# Editing a minibinder against a DUF4286 family protein

The target was a DUF4286 family protein from Alistipes.

Target sequence: MYIVNTSFMVDPAIHDRWLESLRKHYLPLLAAQGFDKITFTRVLPATAEEHFTYSLQVDVGDMPRYKRLVGELFEEYAATARDLFGDKLMWFNSLLKKVEY

Starting binder sequence: NSNVSLYELIVDEKELKKILKDTKKKIKKTKKELKKAEAKLKKGEGDKKELKKEIKDLKRKLKLMKDFFKMVLKPLMNGGQIYAVPNQ

Modelled complex:
């Protein structure tokens, strides 16, 4: 059982445009491709900060679906996002494996 | 516990190294651009209003990159982290 976590840090200047791009394009793409267990959260700051931090977690289930999400779907979105938002948007993908106990 | 599940963070060390390097490079480049814009403003070269806006934008961009390094990338370098994820 695997989850992909994407951490986003977003400059205020592009925040609304980026959020619309994610909600209108990337998230529907994921759902259409069978990735429908998604948790999208804003990480609340401990101190005053001038940027926004988000976590997008996608339950991918197994390794083949993980590779398809990160290696294909996210890479396609990342190319568009980099073109639109440049260095005002930063991200990193992490893989989470369920601990069985 | 029925309300959360535990997940082990698996770090792609090669990808982390790449993103770390790229982020440090962007920080260095942004610092140089900021220094140049500040020098131009001090010398009275160019459009004062546009330079002040550029400096403000560069400072925000630099803070974003530094915070990304400190809050996202640097913790991943420690390895072996366990996450509690709410059950759906």
């Amino acid at each position: 059982m695997y989850i992909v976590n994407t951490s986003f840090m977003v400059d205020p200047a592009i925040h609304d445009r980026w959020l619309e791009s994610l909600r209108k394009h990337y998230l529907p793409l994921l759902a259409a491709q069978g990735f429908d267990k998604i948790t999208f959260t804003r990480v609340l700051p401990a101190t005053a900060e001038e940027h926004f931090t988000y976590s997008l977690q996608v339950d991918v289930g197994d390794m083949p679906r993980y590779k398809r999400l990160v290696g294909e779907l996210f890479e396609e979105y990342a190319a568009t996002a980099r073109d639109l938002f440049g260095d005002k948007l930063m991200w990193f993908n992490s893989l989470l494996k369920k601990v069985e106990y | 516990n029925s309300n959360v599940s535990l997940y082990e963070l698996i770090v792609d060390e090669k990808e982390l190294k790449k993103i770390l390097k790229d982020t440090k490079k962007k920080i260095k480049k942004t610092k140089k651009e900021l220094k140049k814009a500040e020098a131009k403003l001090k010398k009275g070269e160019g459009d004062k209003k546009e330079l002040k806006k550029e400096i403000k934008d560069l400072k925000r961009k630099l803070k974003l990159m530094k915070d990304f390094f400190k809050m996202v990338l640097k913790p991943l370098m420690n390895g072996g982290q366990i996450y509690a994820v709410p059950n759906q």

All structures and binding changes described here were computational predictions, not experimental observations.

## 1. Tyr7Ala and Lys61Ile

Introduced into the binder, Tyr7Ala and Lys61Ile roughly conserved predicted affinity and were not kept. In the first strand, Tyr7 had rested against target Ile3, Leu96, Lys97 and Lys98, whereas alanine reached only Leu96. In the second helix, Ile61 exchanged a salt bridge to target Asp87 for packing against Lys88. Either both edits mattered little or their effects cancelled.

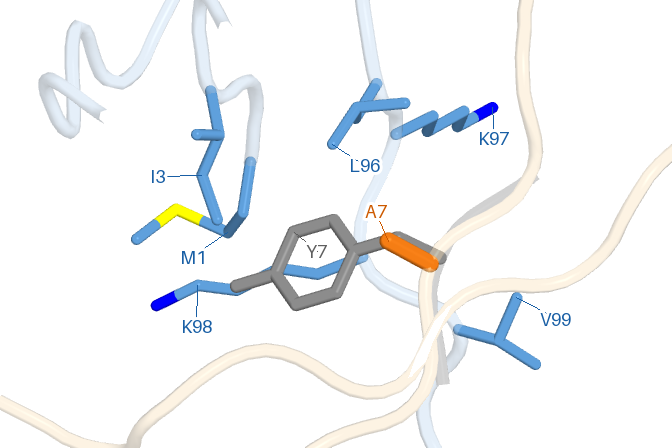
Tyr7Ala, with the old side chain gray, the new one orange, and target residues including Ile3, Leu96, Lys97 and Lys98 blue. Only one of the repeated predictions is pictured each time, with dashes for its possible hydrogen bonds; the discussion ignores those that don't recur across predictions.

## 2. Ser5Asn and Leu64Asp

The modeled complex suggested that Ser5Asn with Leu64Asp loosened binding relative to the starting design. Binder position 5 only grazed target Lys98 either way. In the second helix, Leu64 had nestled among target Met9, His51, Lys88 and Met90; aspartate instead lay against Asp11. Lost nonpolar packing and charge repulsion were likely causes, although the edits were not separated.

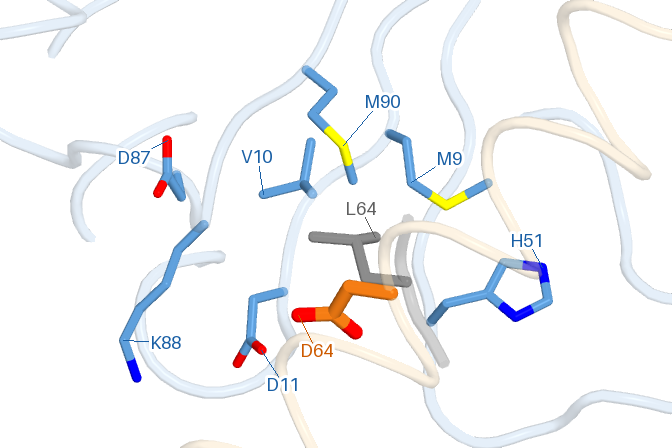
Leu64Asp beside target Met9, Asp11, His51, Lys88 and Met90.

## 3. Met65Lys

In the predicted complex, the Met65Lys variant was essentially affinity-neutral and was set aside. The new second-helix lysine formed a salt bridge to target Asp87, but binder Lys26 lost its own bridge to that residue. One ion pair apparently just replaced another.

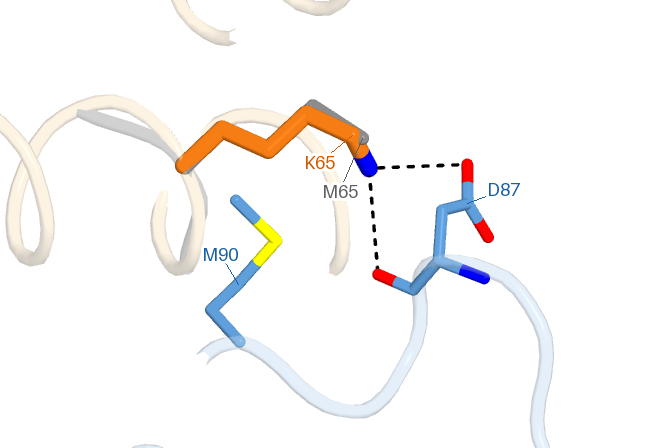
Met65Lys with target Asp87 and Met90.

## 4. Leu76Phe

Weaker binding was computed for Leu76Phe. The larger side chain, late in the second helix, kept leucine's contact with target Phe92 and also reached Ser94. These contacts did not explain the decline, and leucine stayed.

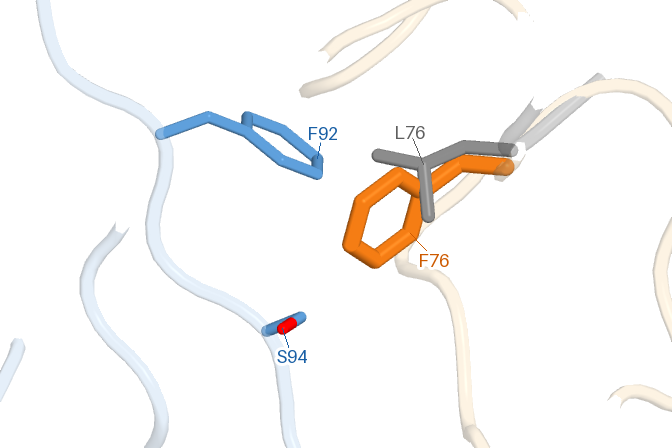
Leu76Phe near target Phe92 and Ser94.

## 5. Tyr7Glu

Placed in the binder's first strand, Tyr7Glu severely compromised predicted affinity. Glutamate touched target Leu96 but gave up Ile3, Lys97 and Lys98, and binder Ile10 also lost its packing against target Lys97. No salt bridge formed with either lysine, suggesting that this patch offered more to a broad ring than to a negative charge.

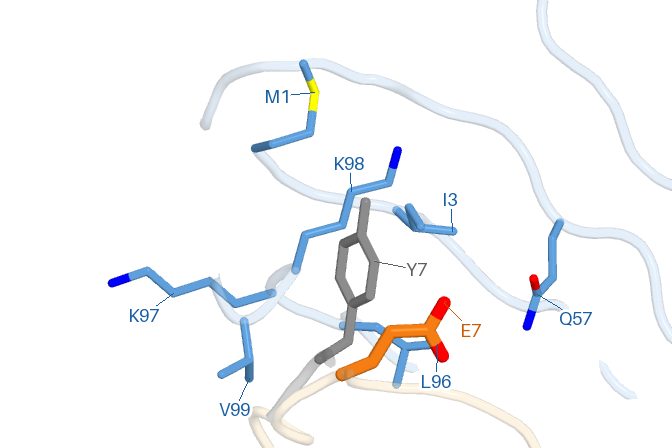
Tyr7Glu among target Ile3, Gln57, Leu96, Lys97 and Lys98.

## 6. Glu38Gln

Modeling suggested that Glu38Gln left binding about the same, and it was not adopted. Neither side chain at this first-helix position made lasting contact with the target. A new contact elsewhere, between binder Gln88 and target Lys37, brought no evident benefit.

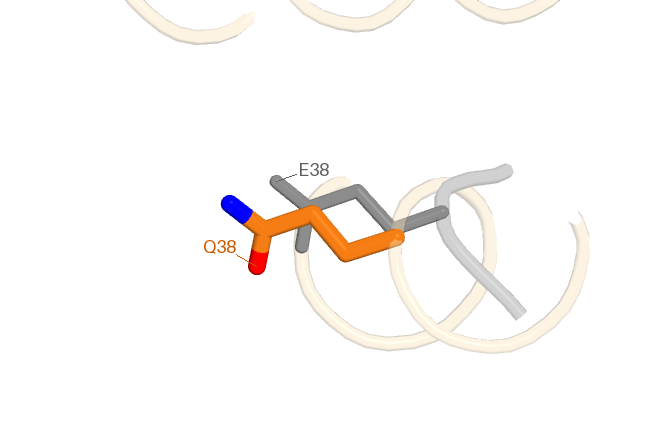
Glu38Gln, with no target residue near enough to be drawn.

## 7. Leu6Tyr

The Leu6Tyr variant was predicted to be about affinity-neutral, so leucine remained. Both residues lay against target Val99 and shared a backbone hydrogen bond with it, while tyrosine also reached Tyr101. Strands pair through their main chains, which probably explained the tolerance.

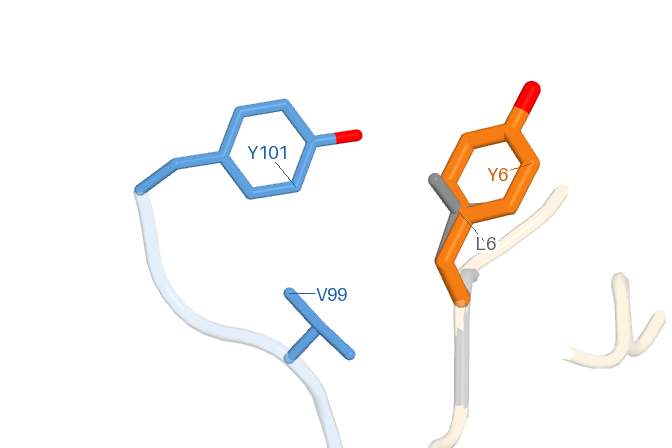
Leu6Tyr alongside target Val99 and Tyr101.

## 8. Tyr7Leu

For Tyr7Leu, the computation gave weaker binding. Leucine preserved contact with target Ile3, Leu96 and Lys98 but not Lys97. Hydrophobic character alone seemed unable to replace the reach and flat face of tyrosine.

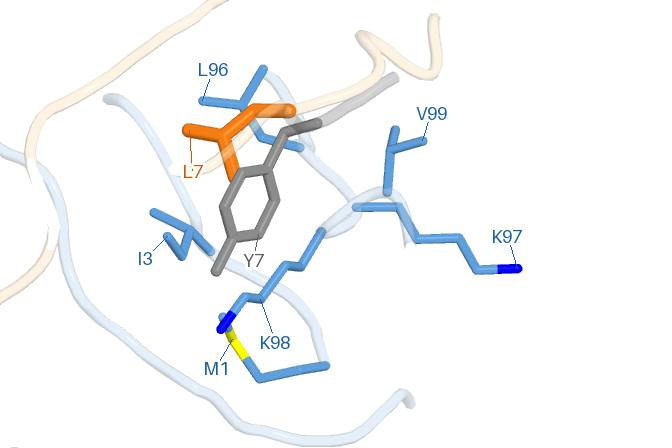
Tyr7Leu with target Ile3, Leu96, Lys97 and Lys98.

## 9. Glu15Asp

Introduced into the first helix, Glu15Asp left predicted affinity largely intact and was not carried forward. Glutamate had only brushed target Phe92, and the shorter aspartate settled against it. A carboxylate presumably gained little from a nonpolar ring.

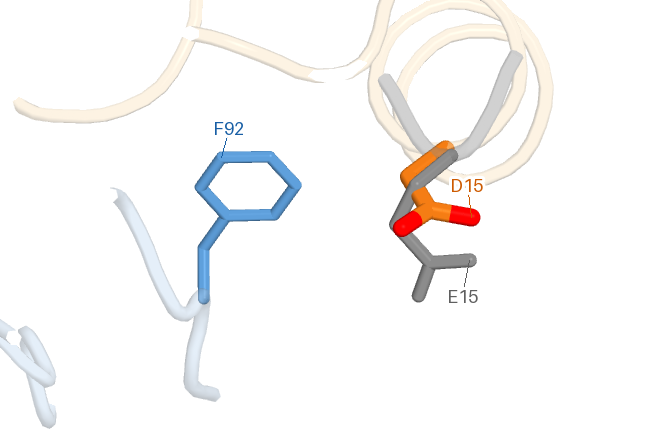
Glu15Asp next to target Phe92.

## 10. Leu6Val and Arg60Phe

The model indicated that Leu6Val with Arg60Phe loosened binding. Val6 maintained both the backbone hydrogen bond and the packing with target Val99. In the second helix, Phe60 lay against target Asp11, Pro12 and Glu50 but could not reproduce arginine's salt bridge to Asp11. That loss was a plausible cause, though a cost from valine could not be excluded.

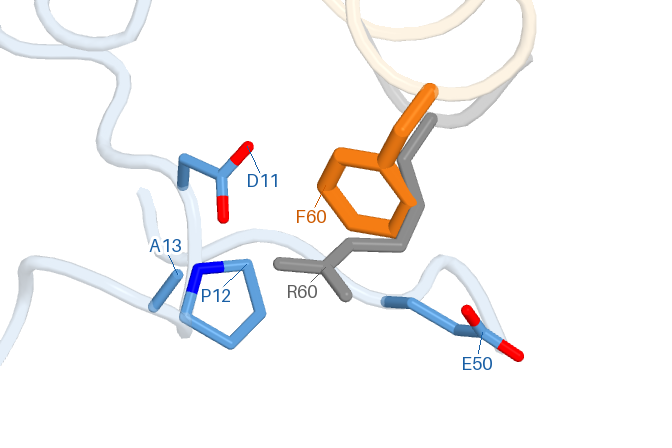
Arg60Phe near target Asp11, Pro12, Ala13 and Glu50.

## 11. Tyr7Ile and Lys61Arg

The variant combining Tyr7Ile and Lys61Arg was affinity-reducing in the prediction. Ile7 touched target Leu96 and Lys98 but missed Ile3 and Lys97. Arg61 preserved the salt bridge to target Asp87, and binder Asp57 gained one to target Lys88. Given the earlier single edits at position 7, the missing ring was the likelier cause.

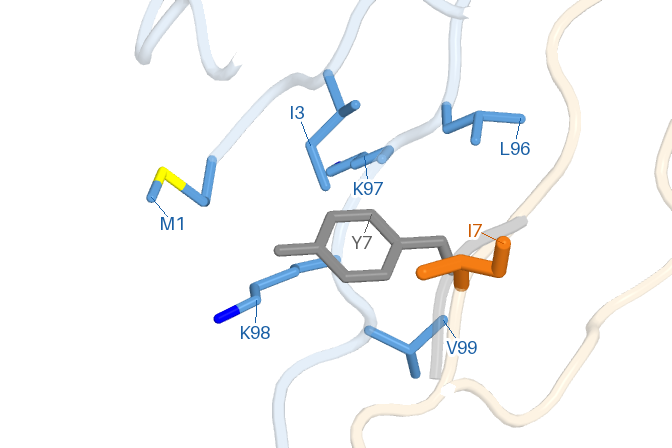
Tyr7Ile beside target Ile3, Leu96, Lys97 and Lys98.

## 12. Leu6Lys and Glu8Asn

Much weaker binding was computed for Leu6Lys with Glu8Asn. These first-strand positions kept their backbone hydrogen bonds to target Val99 and Lys97, respectively, and added contacts with Tyr101 and Val99, so the contacts did not account for the drop. Both edits made the strand more positive, which may have been unfavorable near target Lys97 and Lys98.

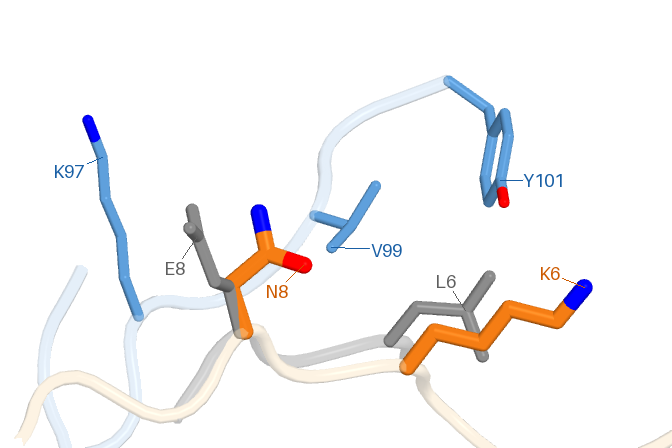
Leu6Lys and Glu8Asn with target Lys97, Val99 and Tyr101.

## 13. Lys61Met

Introduced into the starting binder, Lys61Met improved predicted affinity, and this variant became the best design so far. Methionine gave up the salt bridge to target Asp87 but still leaned on that residue and also reached Lys88, while binder Leu64 gained contact with target Asp11.

An uncharged chain may have fitted better beside target Lys88, with binder Lys26 still available to pair with target Asp87. Isoleucine at position 61 had also reached that lysine in the first variant, where a similar benefit might have masked the cost of Tyr7Ala.

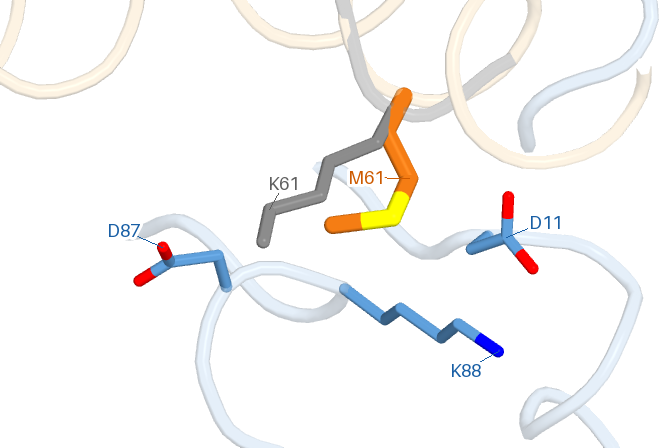
Lys61Met among target Asp11, Asp87 and Lys88.

## 14. Leu64Met and Phe68Asp

The modeled complex suggested that Leu64Met with Phe68Asp greatly loosened binding versus the best design so far, and both were discarded. Met64 held most of leucine's contacts, exchanging target Asp11 for Lys88. One helical turn along, Asp68 remained against target Met9 and Met90 but lost Trp91, and binder Asp67 lost its hydrogen bond to target His51. Replacing a ring with a charge on this nonpolar surface probably did most of the harm, though neither edit was tested alone.

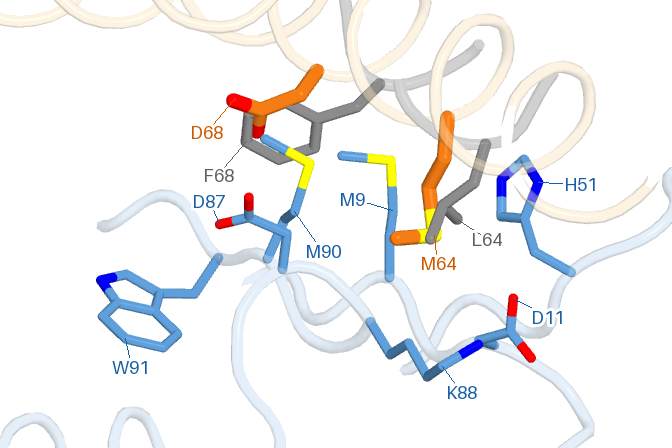
Leu64Met and Phe68Asp with target Met9, His51, Met90 and Trp91.

## 15. Pro75Thr and Val85Ile

The Pro75Thr and Val85Ile variant was predicted to be strongly affinity-enhancing, and both edits joined Lys61Met in the best design so far. In the second helix, Pro75 had made no stable target contact, whereas threonine met target Phe92. In the second strand, Ile85 retained valine's contact with target Ile3 and extended to Leu96.

Binder Phe68 also gained contact with target Phe92. Removing proline, which lacks the amide hydrogen used in helical hydrogen bonding, may have let the helix settle, while isoleucine offered more nonpolar surface. The credit could not be divided between them.

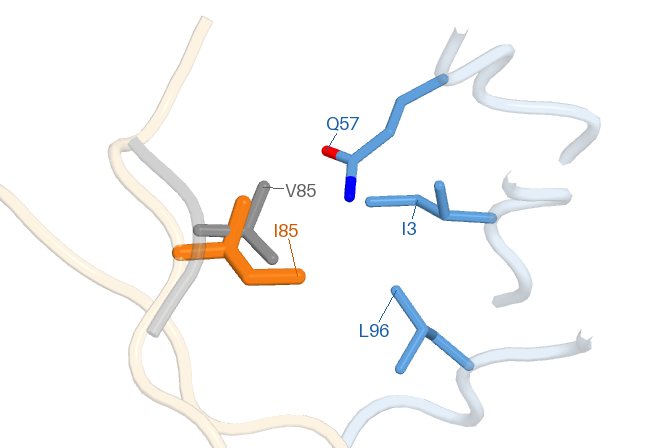
Val85Ile near target Ile3, Gln57 and Leu96.

## 16. Gln88Ser

Computed binding was essentially unaltered by Gln88Ser, which was not kept. The binder's terminal glutamine had touched target Lys37 and hydrogen-bonded to Thr39. Serine did neither, and binder Ile85 lost its contacts with target Ile3 and Leu96. Why these losses cost so little was unclear.

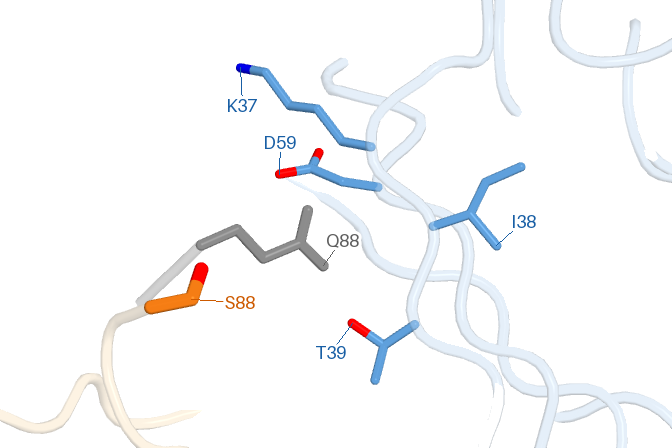
Gln88Ser with target Lys37, Ile38, Thr39 and Asp59.

## The final design and the target's preferences

The best design overall carried Lys61Met, Pro75Thr and Val85Ile and was predicted, with a confidently modeled interface, to bind far better than the starting binder.

Final binder sequence: NSNVSLYELIVDEKELKKILKDTKKKIKKTKKELKKAEAKLKKGEGDKKELKKEIKDLKRMLKLMKDFFKMVLKTLMNGGQIYAIPNQ

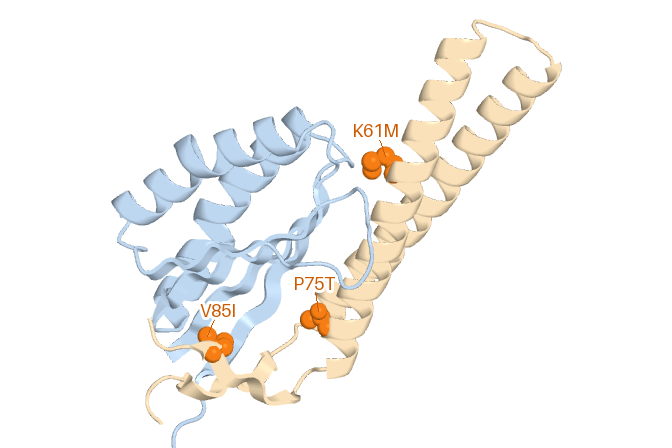
The whole final complex, with the target pale blue, the binder pale orange, and side chains differing from the start as orange spheres.

The predictions favored a binder strand paired through the backbones of Leu6, Glu8 and Ile10 with target Val99, Lys97 and Leu95. Tyrosine was preferred at binder position 7, covering target Ile3 and Leu96 together with binder Ile85. Along the second helix, nonpolar Leu64 and Phe68 suited target Met9 and Met90, and binder Thr75, favored jointly with Ile85, met target Phe92. Nearby, uncharged methionine was preferred at binder position 61, while binder Lys26 and Arg60 supplied salt bridges to target Asp87 and Asp11.

The predictions argued against replacing binder Tyr7 alone or enlarging Leu76 to phenylalanine. On the less certain evidence of paired edits, they also disfavored aspartate at positions 64 and 68, loss of Arg60, and a more positive first strand. An extra contact or salt bridge did not by itself ensure tighter predicted binding.